# Antibody Fv designs against PTS galactitol transporter subunit IIB

Target, bacterial PTS galactitol transporter subunit IIB: MKQVLVACGAGIATSTVVNNAIEEIAKEHNIKVDIKQIKITEVGPYEDTADLLVTTAMTKKEYKFPVINARNFLTGIGIEETKQQILTELQK

Starting Fv, numbered sequentially along each chain: VH: QVQLVQSGAEVKKPGSSVKVSCKASGYTFSDSEVHWVRQAPGQGLEWMGEITPDNGDTDYNQRFKGRVTITADESTSTAYMELSSLRSEDTAVYYCARFDFEKGVPADIWGQGTLVTVSS VL: DIVMTQTPLSLSVTPGQPASISCRSSQSLLHSFGLTYLHWYLQKPGQSPQLLIYEVSNRFSGVPDRFSGSGSGTDFTLKISRVEAEDVGVYYCMQSSSSSATFGQGTKLEIK

This is the structural model for those sequences.
Amino acid sequence: MKQVLVACGAGIATSTVVNNAIEEIAKEHNIKVDIKQIKITEVGPYEDTADLLVTTAMTKKEYKFPVINARNFLTGIGIEETKQQILTELQK
Amino acid sequence: QVQLVQSGAEVKKPGSSVKVSCKASGYTFSDSEVHWVRQAPGQGLEWMGEITPDNGDTDYNQRFKGRVTITADESTSTAYMELSSLRSEDTAVYYCARFDFEKGVPADIWGQGTLVTVSS
Amino acid sequence: DIVMTQTPLSLSVTPGQPASISCRSSQSLLHSFGLTYLHWYLQKPGQSPQLLIYEVSNRFSGVPDRFSGSGSGTDFTLKISRVEAEDVGVYYCMQSSSSSATFGQGTKLEIK
Repeated sequence: MKQVLVACGAGIATSTVVNNAIEEIAKEHNIKVDIKQIKITEVGPYEDTADLLVTTAMTKKEYKFPVINARNFLTGIGIEETKQQILTELQK
Repeated sequence: QVQLVQSGAEVKKPGSSVKVSCKASGYTFSDSEVHWVRQAPGQGLEWMGEITPDNGDTDYNQRFKGRVTITADESTSTAYMELSSLRSEDTAVYYCARFDFEKGVPADIWGQGTLVTVSS
Repeated sequence: DIVMTQTPLSLSVTPGQPASISCRSSQSLLHSFGLTYLHWYLQKPGQSPQLLIYEVSNRFSGVPDRFSGSGSGTDFTLKISRVEAEDVGVYYCMQSSSSSATFGQGTKLEIK
């Protein structure tokens, strides 16, 4: 089971959109995921357990897991590329 | 006061290139996308592409087939659009626009436009 | 590319009267997660475009409440309940829900 962190700077509504997109991808491909909606400042406790961070927030910090920029979900352009990036990480 | 200020008008010959600048102020440049849109005289708006300044990621309108290059310099809060192999039909006003990540609001701030005239 | 078709292309309105502009997309703009990236812009004479409505029906900050947006799927409408002289210009719809953004052809609004 993959643990996915969702951290968005625009608040809960944006995190919900990204969360739902990840759930759809996982359901479509029969992948079990555990999704945590958090603030970017709350990533620390998850560094040893998380598999992926999907975020619209700015971060320069390097984590033990991949970071995917999900800002396309705010604007619409490039969403399918971002969904593919997420799928690729979930399948590793 | 959030604003985008573009470089001045240019006159170019066919086959040359043009590089238009777009300087941002009053907001965090890396918290947005910068989009480029052009408008030929008497015509509508045509999206050219965009850049996300924090990582340099770009998306382009394929109608330009690699003639457009969009870049950004975070240290100067400036985006650039370069259009190569210019043709007379590239005569247009070129706009930059901000898509704000904070609110998810598309193209809420626009530059003043840069007229590029391509003639022999 | 998603083609955006506006009707009418030109509109002449008596001040105080309503106006309505239609925008139709060549394919549905609805994403499975419920957002529709359909936006409306006004370009006043000699000016850059300005945002009026984003995501179908959300009025941008400072836009008068006489402007409203509605629609879903492929059919969208911008309404002006009472046209004023300052509303003159060209109105564009824009979609940003695919690999690229596209604009409608524009609707020129003039005052009679």

All structures and outcomes below were predicted by computation, and none was measured in an experiment.

## CDR-H3 and target Leu74

The first design carried VH Gly104→Ala, at a CDR-H3 glycine that grazed target Leu74. The predicted effect was favorable for binding. The alanine lightly touched target Thr14 as well as Leu74, and its methyl group may have filled a small gap or steadied the loop. This variant became the parent sequence.

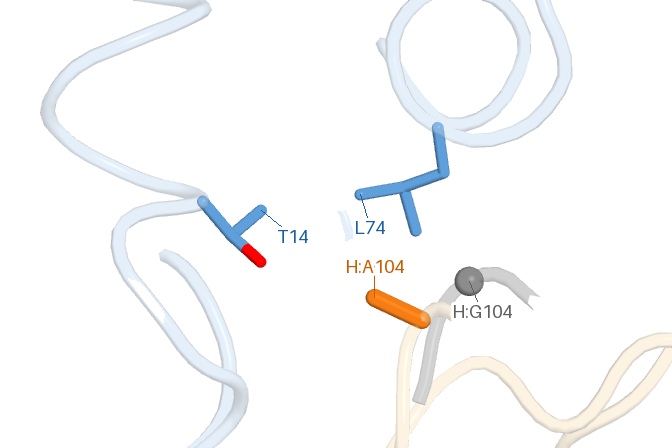
VH Gly104→Ala beside target Thr14 and Leu74, with the old side chain gray, the new one orange and target residues blue. Throughout, dashed lines are the polar contacts of just the one model drawn; the description keeps to bonds found in a majority of the models.

VH Phe99→Thr + VH Phe101→Trp changed two CDR-H3 rings, the first resting on target Leu74 and Thr75, the second on target Arg71 and Leu74. Versus the parent sequence, this variant was predicted to be a far weaker binder, and it was dropped. No reliable complex emerged. Removing one ring, enlarging the other, or both may have spoiled the fit around target Leu74.

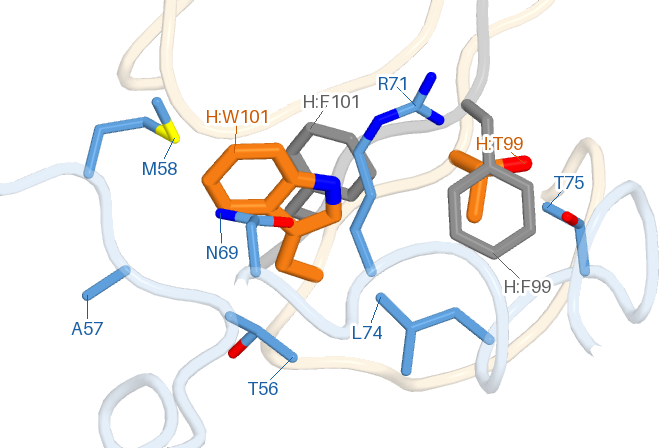
VH Phe99→Thr + VH Phe101→Trp with target residues including Arg71, Leu74 and Thr75.

In VH Phe101→Trp + VL Ser98→Trp, the ring on target Arg71 and Leu74 was enlarged again, along with a CDR-L3 serine whose backbone hydrogen-bonded to that of target Gly78. Set against the parent sequence, the variant was a much weaker binder in the model and was discarded. Its placement was uncertain. Crowding by an indole was plausible, but neither tryptophan was tested alone.

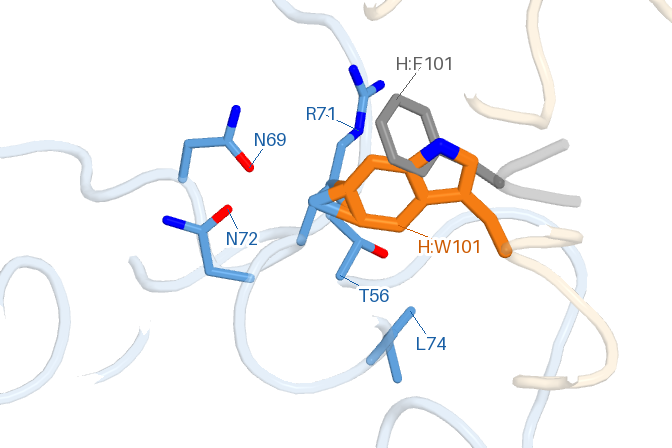
VH Phe101→Trp among target Thr56, Asn69, Arg71, Asn72 and Leu74.

## CDR-H2 and the VL loops around target Ile77

VH Thr52→Asp + VH Asp59→Asn moved a negative charge within CDR-H2. The threonine had only brushed target Arg71, while the aspartate lay against target Ile77, close to the like charge of target Glu81. The predicted affinity exceeded that of the parent sequence, and both mutations were kept.

VH Asp52 formed a salt bridge with target Arg71 and a hydrogen bond to target Asn69. That arginine lost its bridge to VH Asp54 but gained a hydrogen bond to the VH Ser30 backbone. VH Asn59 still packed on target Ile77, now uncharged. Better charge pairing, less repulsion, or both could have explained the gain.

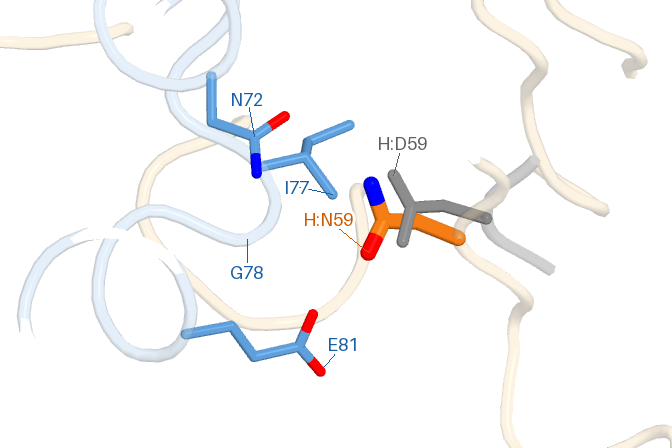
VH Asp59→Asn near target Asn72, Ile77, Gly78 and Glu81.

Next came VH Phe99→Asn + VH Phe101→Glu + VL Ser96→Leu. The rings had covered target Arg71, Leu74 and Thr75; the CDR-L3 serine had packed on target Ile77 and hydrogen-bonded to the target backbone at Thr75 and Ile77. The computed effect was strongly unfavorable for binding, so the parent sequence stood. Without a trustworthy structure, the cause could only be inferred: polar groups facing target Leu74, or too much bulk at VL position 96.

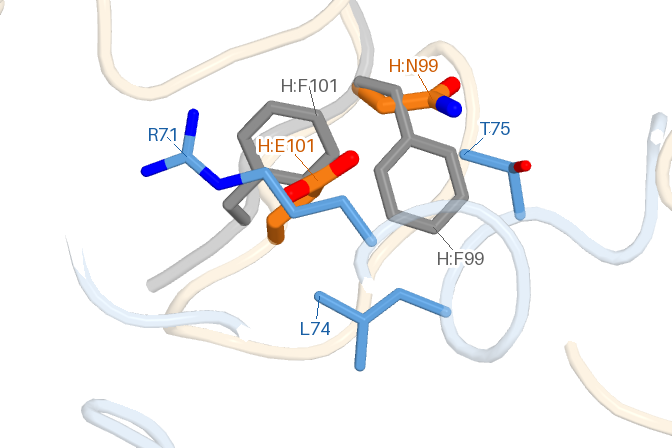
VH Phe99→Asn + VH Phe101→Glu, laid onto the earlier design's pose, with target Arg71, Leu74 and Thr75.

VL Ala101→Ser added a hydroxyl to a CDR-L3 residue in marginal contact with target Ile77. Versus the parent sequence, the variant was expected to be the weaker binder, and it was not kept. The serine made the same faint contact, so the contacts did not explain the loss.

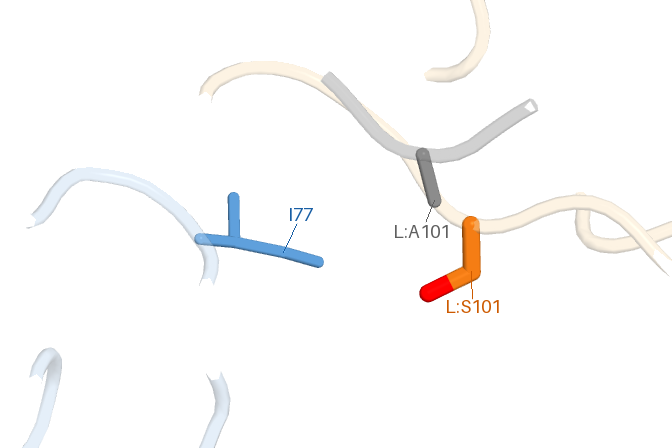
VL Ala101→Ser next to target Ile77.

VL Tyr37→Asp replaced a CDR-L1 tyrosine that hydrogen-bonded to the backbone of target Phe73 and lay across target Phe73, Thr75, Gly76 and Ile79. Set against the parent sequence, this variant was modelled as a far weaker binder and was rejected. It could not be placed with confidence. A short, charged aspartate presumably could neither cover that largely nonpolar surface nor reach the same backbone group.

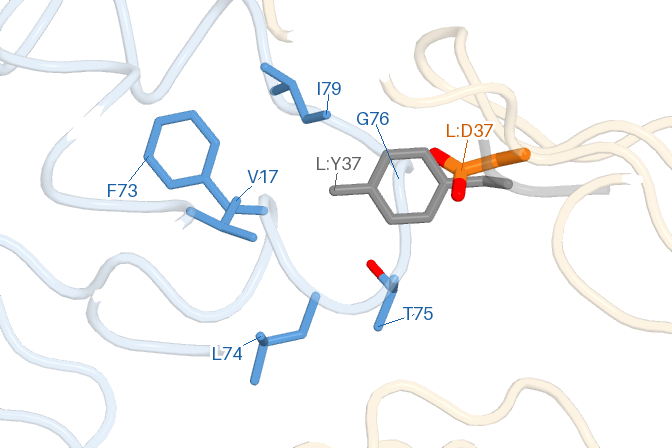
VL Tyr37→Asp with target Val17, Phe73, Leu74, Thr75, Gly76 and Ile79.

VH Asn59→Asp + VL Ser96→Glu altered two residues that packed against target Ile77, the serine also bonding to the target backbone. The computed affinity trailed that of the parent sequence by a wide margin, and neither mutation was retained. No dependable binding mode was found. The added acids may have been repelled by target Glu81, or glutamate may have been too long for the serine's site.

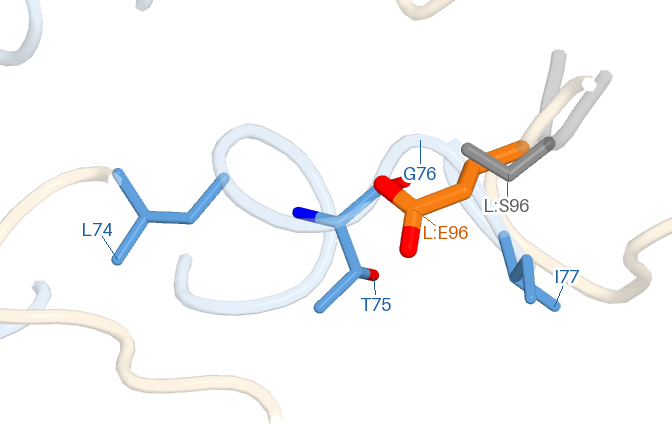
VL Ser96→Glu, superposed on the earlier design's pose, with target Leu74, Thr75, Gly76 and Ile77.

## Target Met58, Glu24 and the central patch

VH Asp54→Ile + VL Ser32→His + VL Ser96→Ala spanned three loops. VH Asp54 had packed on target Met58 and paired with target Lys60, VL Ser32 had hydrogen-bonded to target Glu24, and VL Ser96 had bonded to the target backbone at Thr75 and Ile77. The modelled effect was favorable for binding, and the design became the parent sequence.

VH Ile54 and VL Ala96 kept the packing on target Met58 and Ile77, respectively, while VL His32 made no lasting contact. The salt bridge and hydrogen bonds at these positions were all gone. A nonpolar partner for the methionine or the isoleucine may have outweighed those losses, though no mutation was isolated.

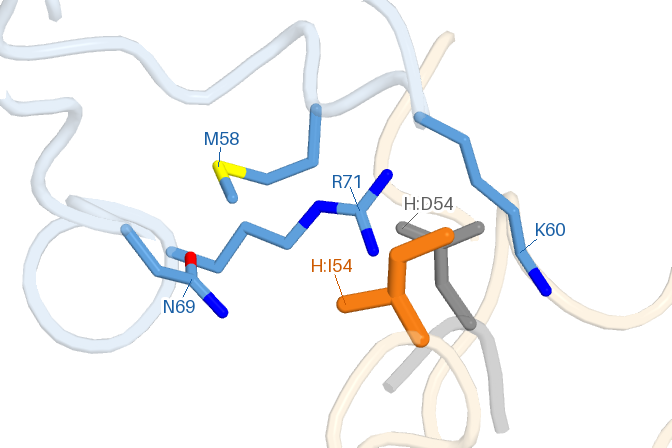
VH Asp54→Ile beside target Met58, Lys60, Asn69 and Arg71.

VH Phe99→Tyr + VH Phe101→Gln + VL Ala101→Trp changed both rings on target Leu74 and the alanine at the fringe of target Ile77. Versus the parent sequence, the variant was predicted to bind much more weakly, and it was set aside. The model gave no convincing arrangement. Extra polarity against the leucine or a bulky indole near the isoleucine could have been responsible.

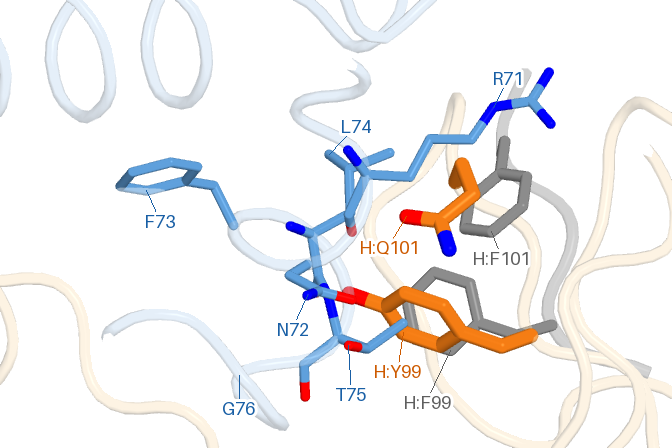
VH Phe99→Tyr + VH Phe101→Gln, overlaid on the earlier design's pose, with target Arg71 through Gly76.

The next design was VH Asn55→Gln + VH Phe99→Leu + VL Ser99→Tyr. The asparagine had skimmed target Asn69 and the serine target Ile77 and Gly78, whereas the ring packed on target Leu74 and Thr75. Set against the parent sequence, it was a far weaker predicted binder and was dropped.

VH Gln55 lightly touched target Met58 and Asn69, and VL Tyr99 grazed target Ile77. VH Leu99 kept target Thr75 but lost Leu74. That missing packing was a likely contributor, although the other mutations could not be cleared.

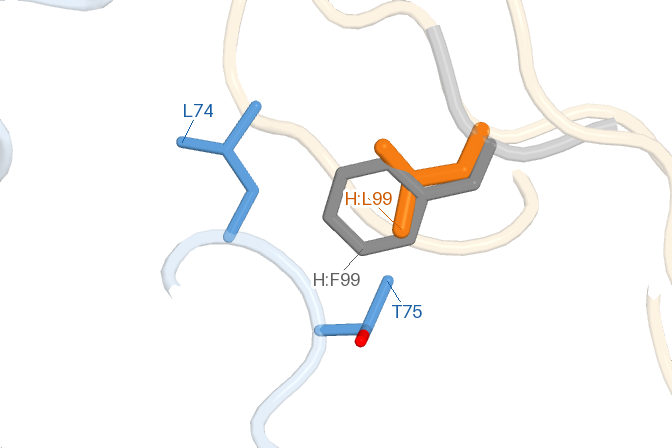
VH Phe99→Leu with target Leu74 and Thr75.

VH Ala107→Leu + VL His32→Ser + VL Ser98→Lys changed two residues lacking any stable target contact, plus the serine bonded backbone to backbone with target Gly78. The expected affinity exceeded that of the parent sequence, and all three were carried forward.

VL Ser32 regained its hydrogen bond to target Glu24, and VL Lys98 preserved the backbone bond. VH Leu107 made no consistent contact, and VH Glu50 stopped packing on target Ile77. The restored bond offered the simplest explanation, but indirect effects of the other mutations remained possible.

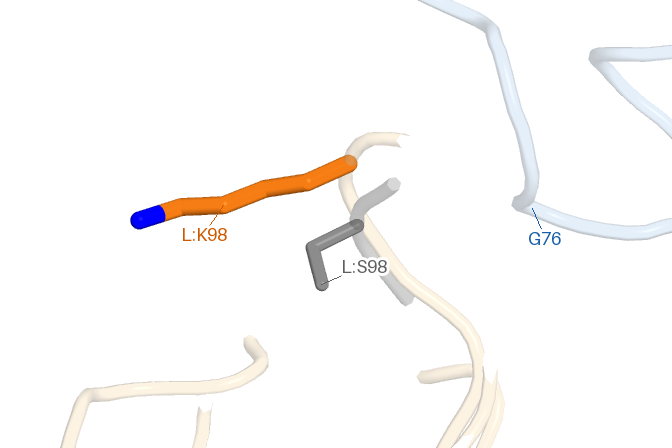
VL Ser98→Lys near target Gly76.

## CDR-H2 and the surface around target Arg71

VH Asp52→Phe + VH Asn55→Ile + VH Phe99→Asp replaced the acid bonded to target Asn69 and Arg71, a glancing contact with target Asn69, and the ring on target Leu74 and Thr75. The predicted effect was highly unfavorable for binding, and the parent sequence stayed. No credible complex was obtained. The chemistry appeared inverted, with a ring where the arginine had met a charge and a charge where the leucine had met a ring.

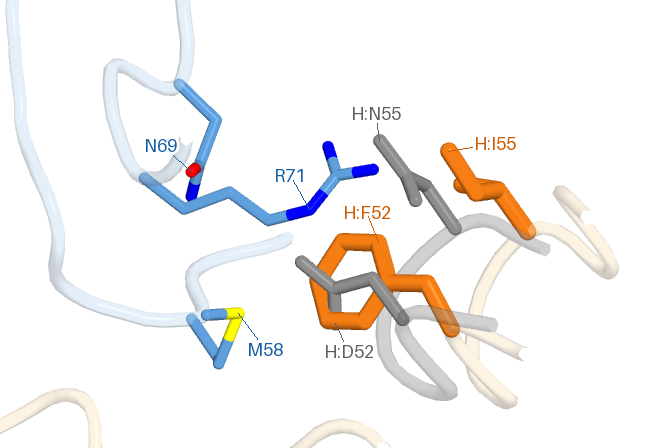
VH Asp52→Phe + VH Asn55→Ile with target Met58, Asn69 and Arg71.

VH Ile54→Asp + VH Asn59→Asp + VL Ala96→Ser restored starting residues at one position packing on target Met58 and two packing on target Ile77. Versus the parent sequence, this variant was computed to be much the weaker binder and was discarded.

VH Asp54 again paired with target Lys60, and VL Ser96 recovered its bonds to the target backbone. However, framework VH Glu74 lost its own salt bridge to that lysine, and VH Phe101 lost packing on target Thr75. The recovered polar bonds may not have repaid these losses and the cost of shedding water.

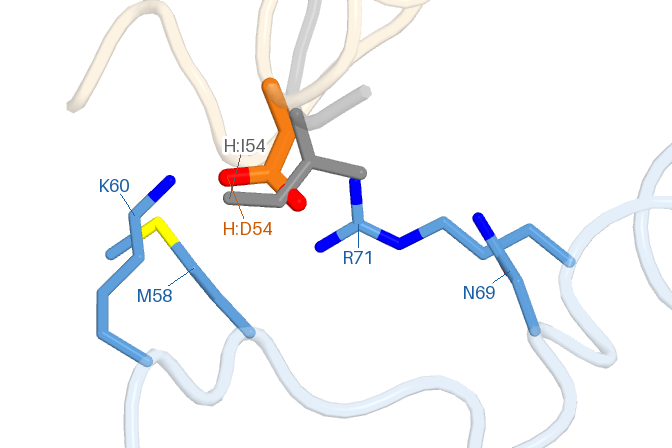
VH Ile54→Asp among target Met58, Lys60, Asn69 and Arg71.

VH Asp52→Thr + VH Phe99→Leu + VL Lys98→Ser changed the partner of target Asn69 and Arg71, the ring on target Leu74 and Thr75, and the backbone link to target Gly78. The modelled affinity fell far below that of the parent sequence, which was retained.

VH Thr52 scarcely reached target Arg71, VH Leu99 again missed target Leu74, and VL Ser98 only brushed target Gly76 through Gly78. VH Ser30 lost its bond to target Arg71 and VL Tyr37 its packing on target Phe73, although VL Ala96 gained a backbone bond with target Ile77. Several of these losses probably added up.

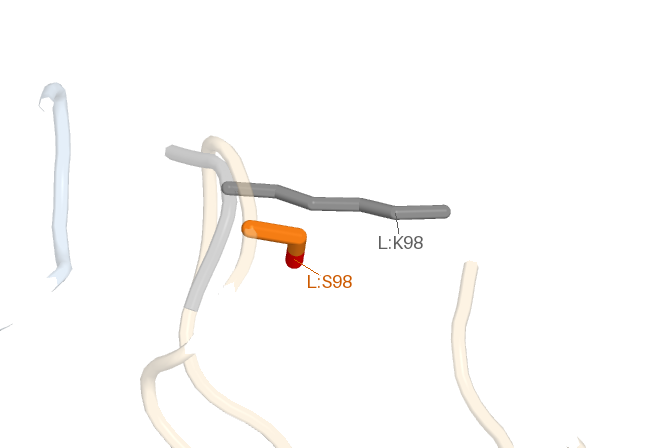
VL Lys98→Ser, with no target residue close enough to be drawn.

## The whole interface

The best design overall carried VH Thr52→Asp + VH Asp54→Ile + VH Asp59→Asn + VH Gly104→Ala + VH Ala107→Leu + VL Ser96→Ala + VL Ser98→Lys. It was predicted to bind far better than the starting Fv, with a confidently modelled interface.

Its sequence: VH: QVQLVQSGAEVKKPGSSVKVSCKASGYTFSDSEVHWVRQAPGQGLEWMGEIDPINGDTNYNQRFKGRVTITADESTSTAYMELSSLRSEDTAVYYCARFDFEKAVPLDIWGQGTLVTVSS VL: DIVMTQTPLSLSVTPGQPASISCRSSQSLLHSFGLTYLHWYLQKPGQSPQLLIYEVSNRFSGVPDRFSGSGSGTDFTLKISRVEAEDVGVYYCMQASKSSATFGQGTKLEIK

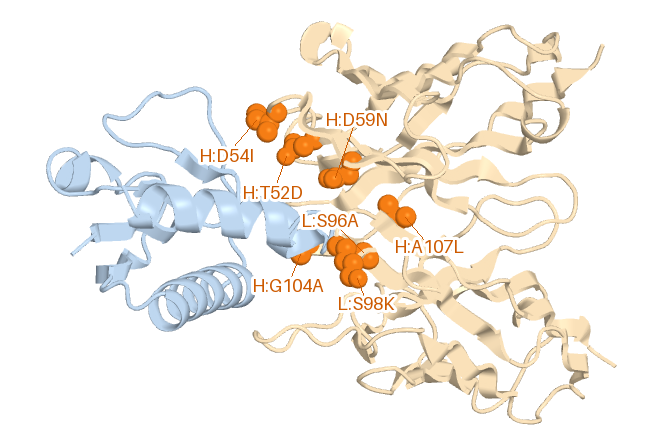
The final complex, with the target pale blue, the binder pale orange and side chains that differ from the start as orange spheres.

The predictions favored aromatic cover for the target stretch from Arg71 to Ile79, supplied by VH Phe99, VH Phe101 and VL Tyr37. Every design replacing any of them fared far worse, though only the tyrosine was changed alone. Around target Ile77, they favored neutral VH Asn59 and small, nonpolar VL Ala96 and VL Ala101. Alanine also beat glycine at VH position 104. VH Trp47 on target Ile77, and VL Phe33 and VL Leu35 on target Val17, added packing but were never varied.

At the edges, the favored combinations placed an acid, VH Asp52, against target Arg71, hydrophobic VH Ile54 against target Met58, and small, polar VL Ser32 near target Glu24, all on the evidence of grouped mutations. The predictions disfavored designs that added acids near target Ile77, put long side chains at VL position 96, or introduced tryptophan into the CDR3 loops. Extra hydrogen bonds alone did not ensure stronger predicted binding.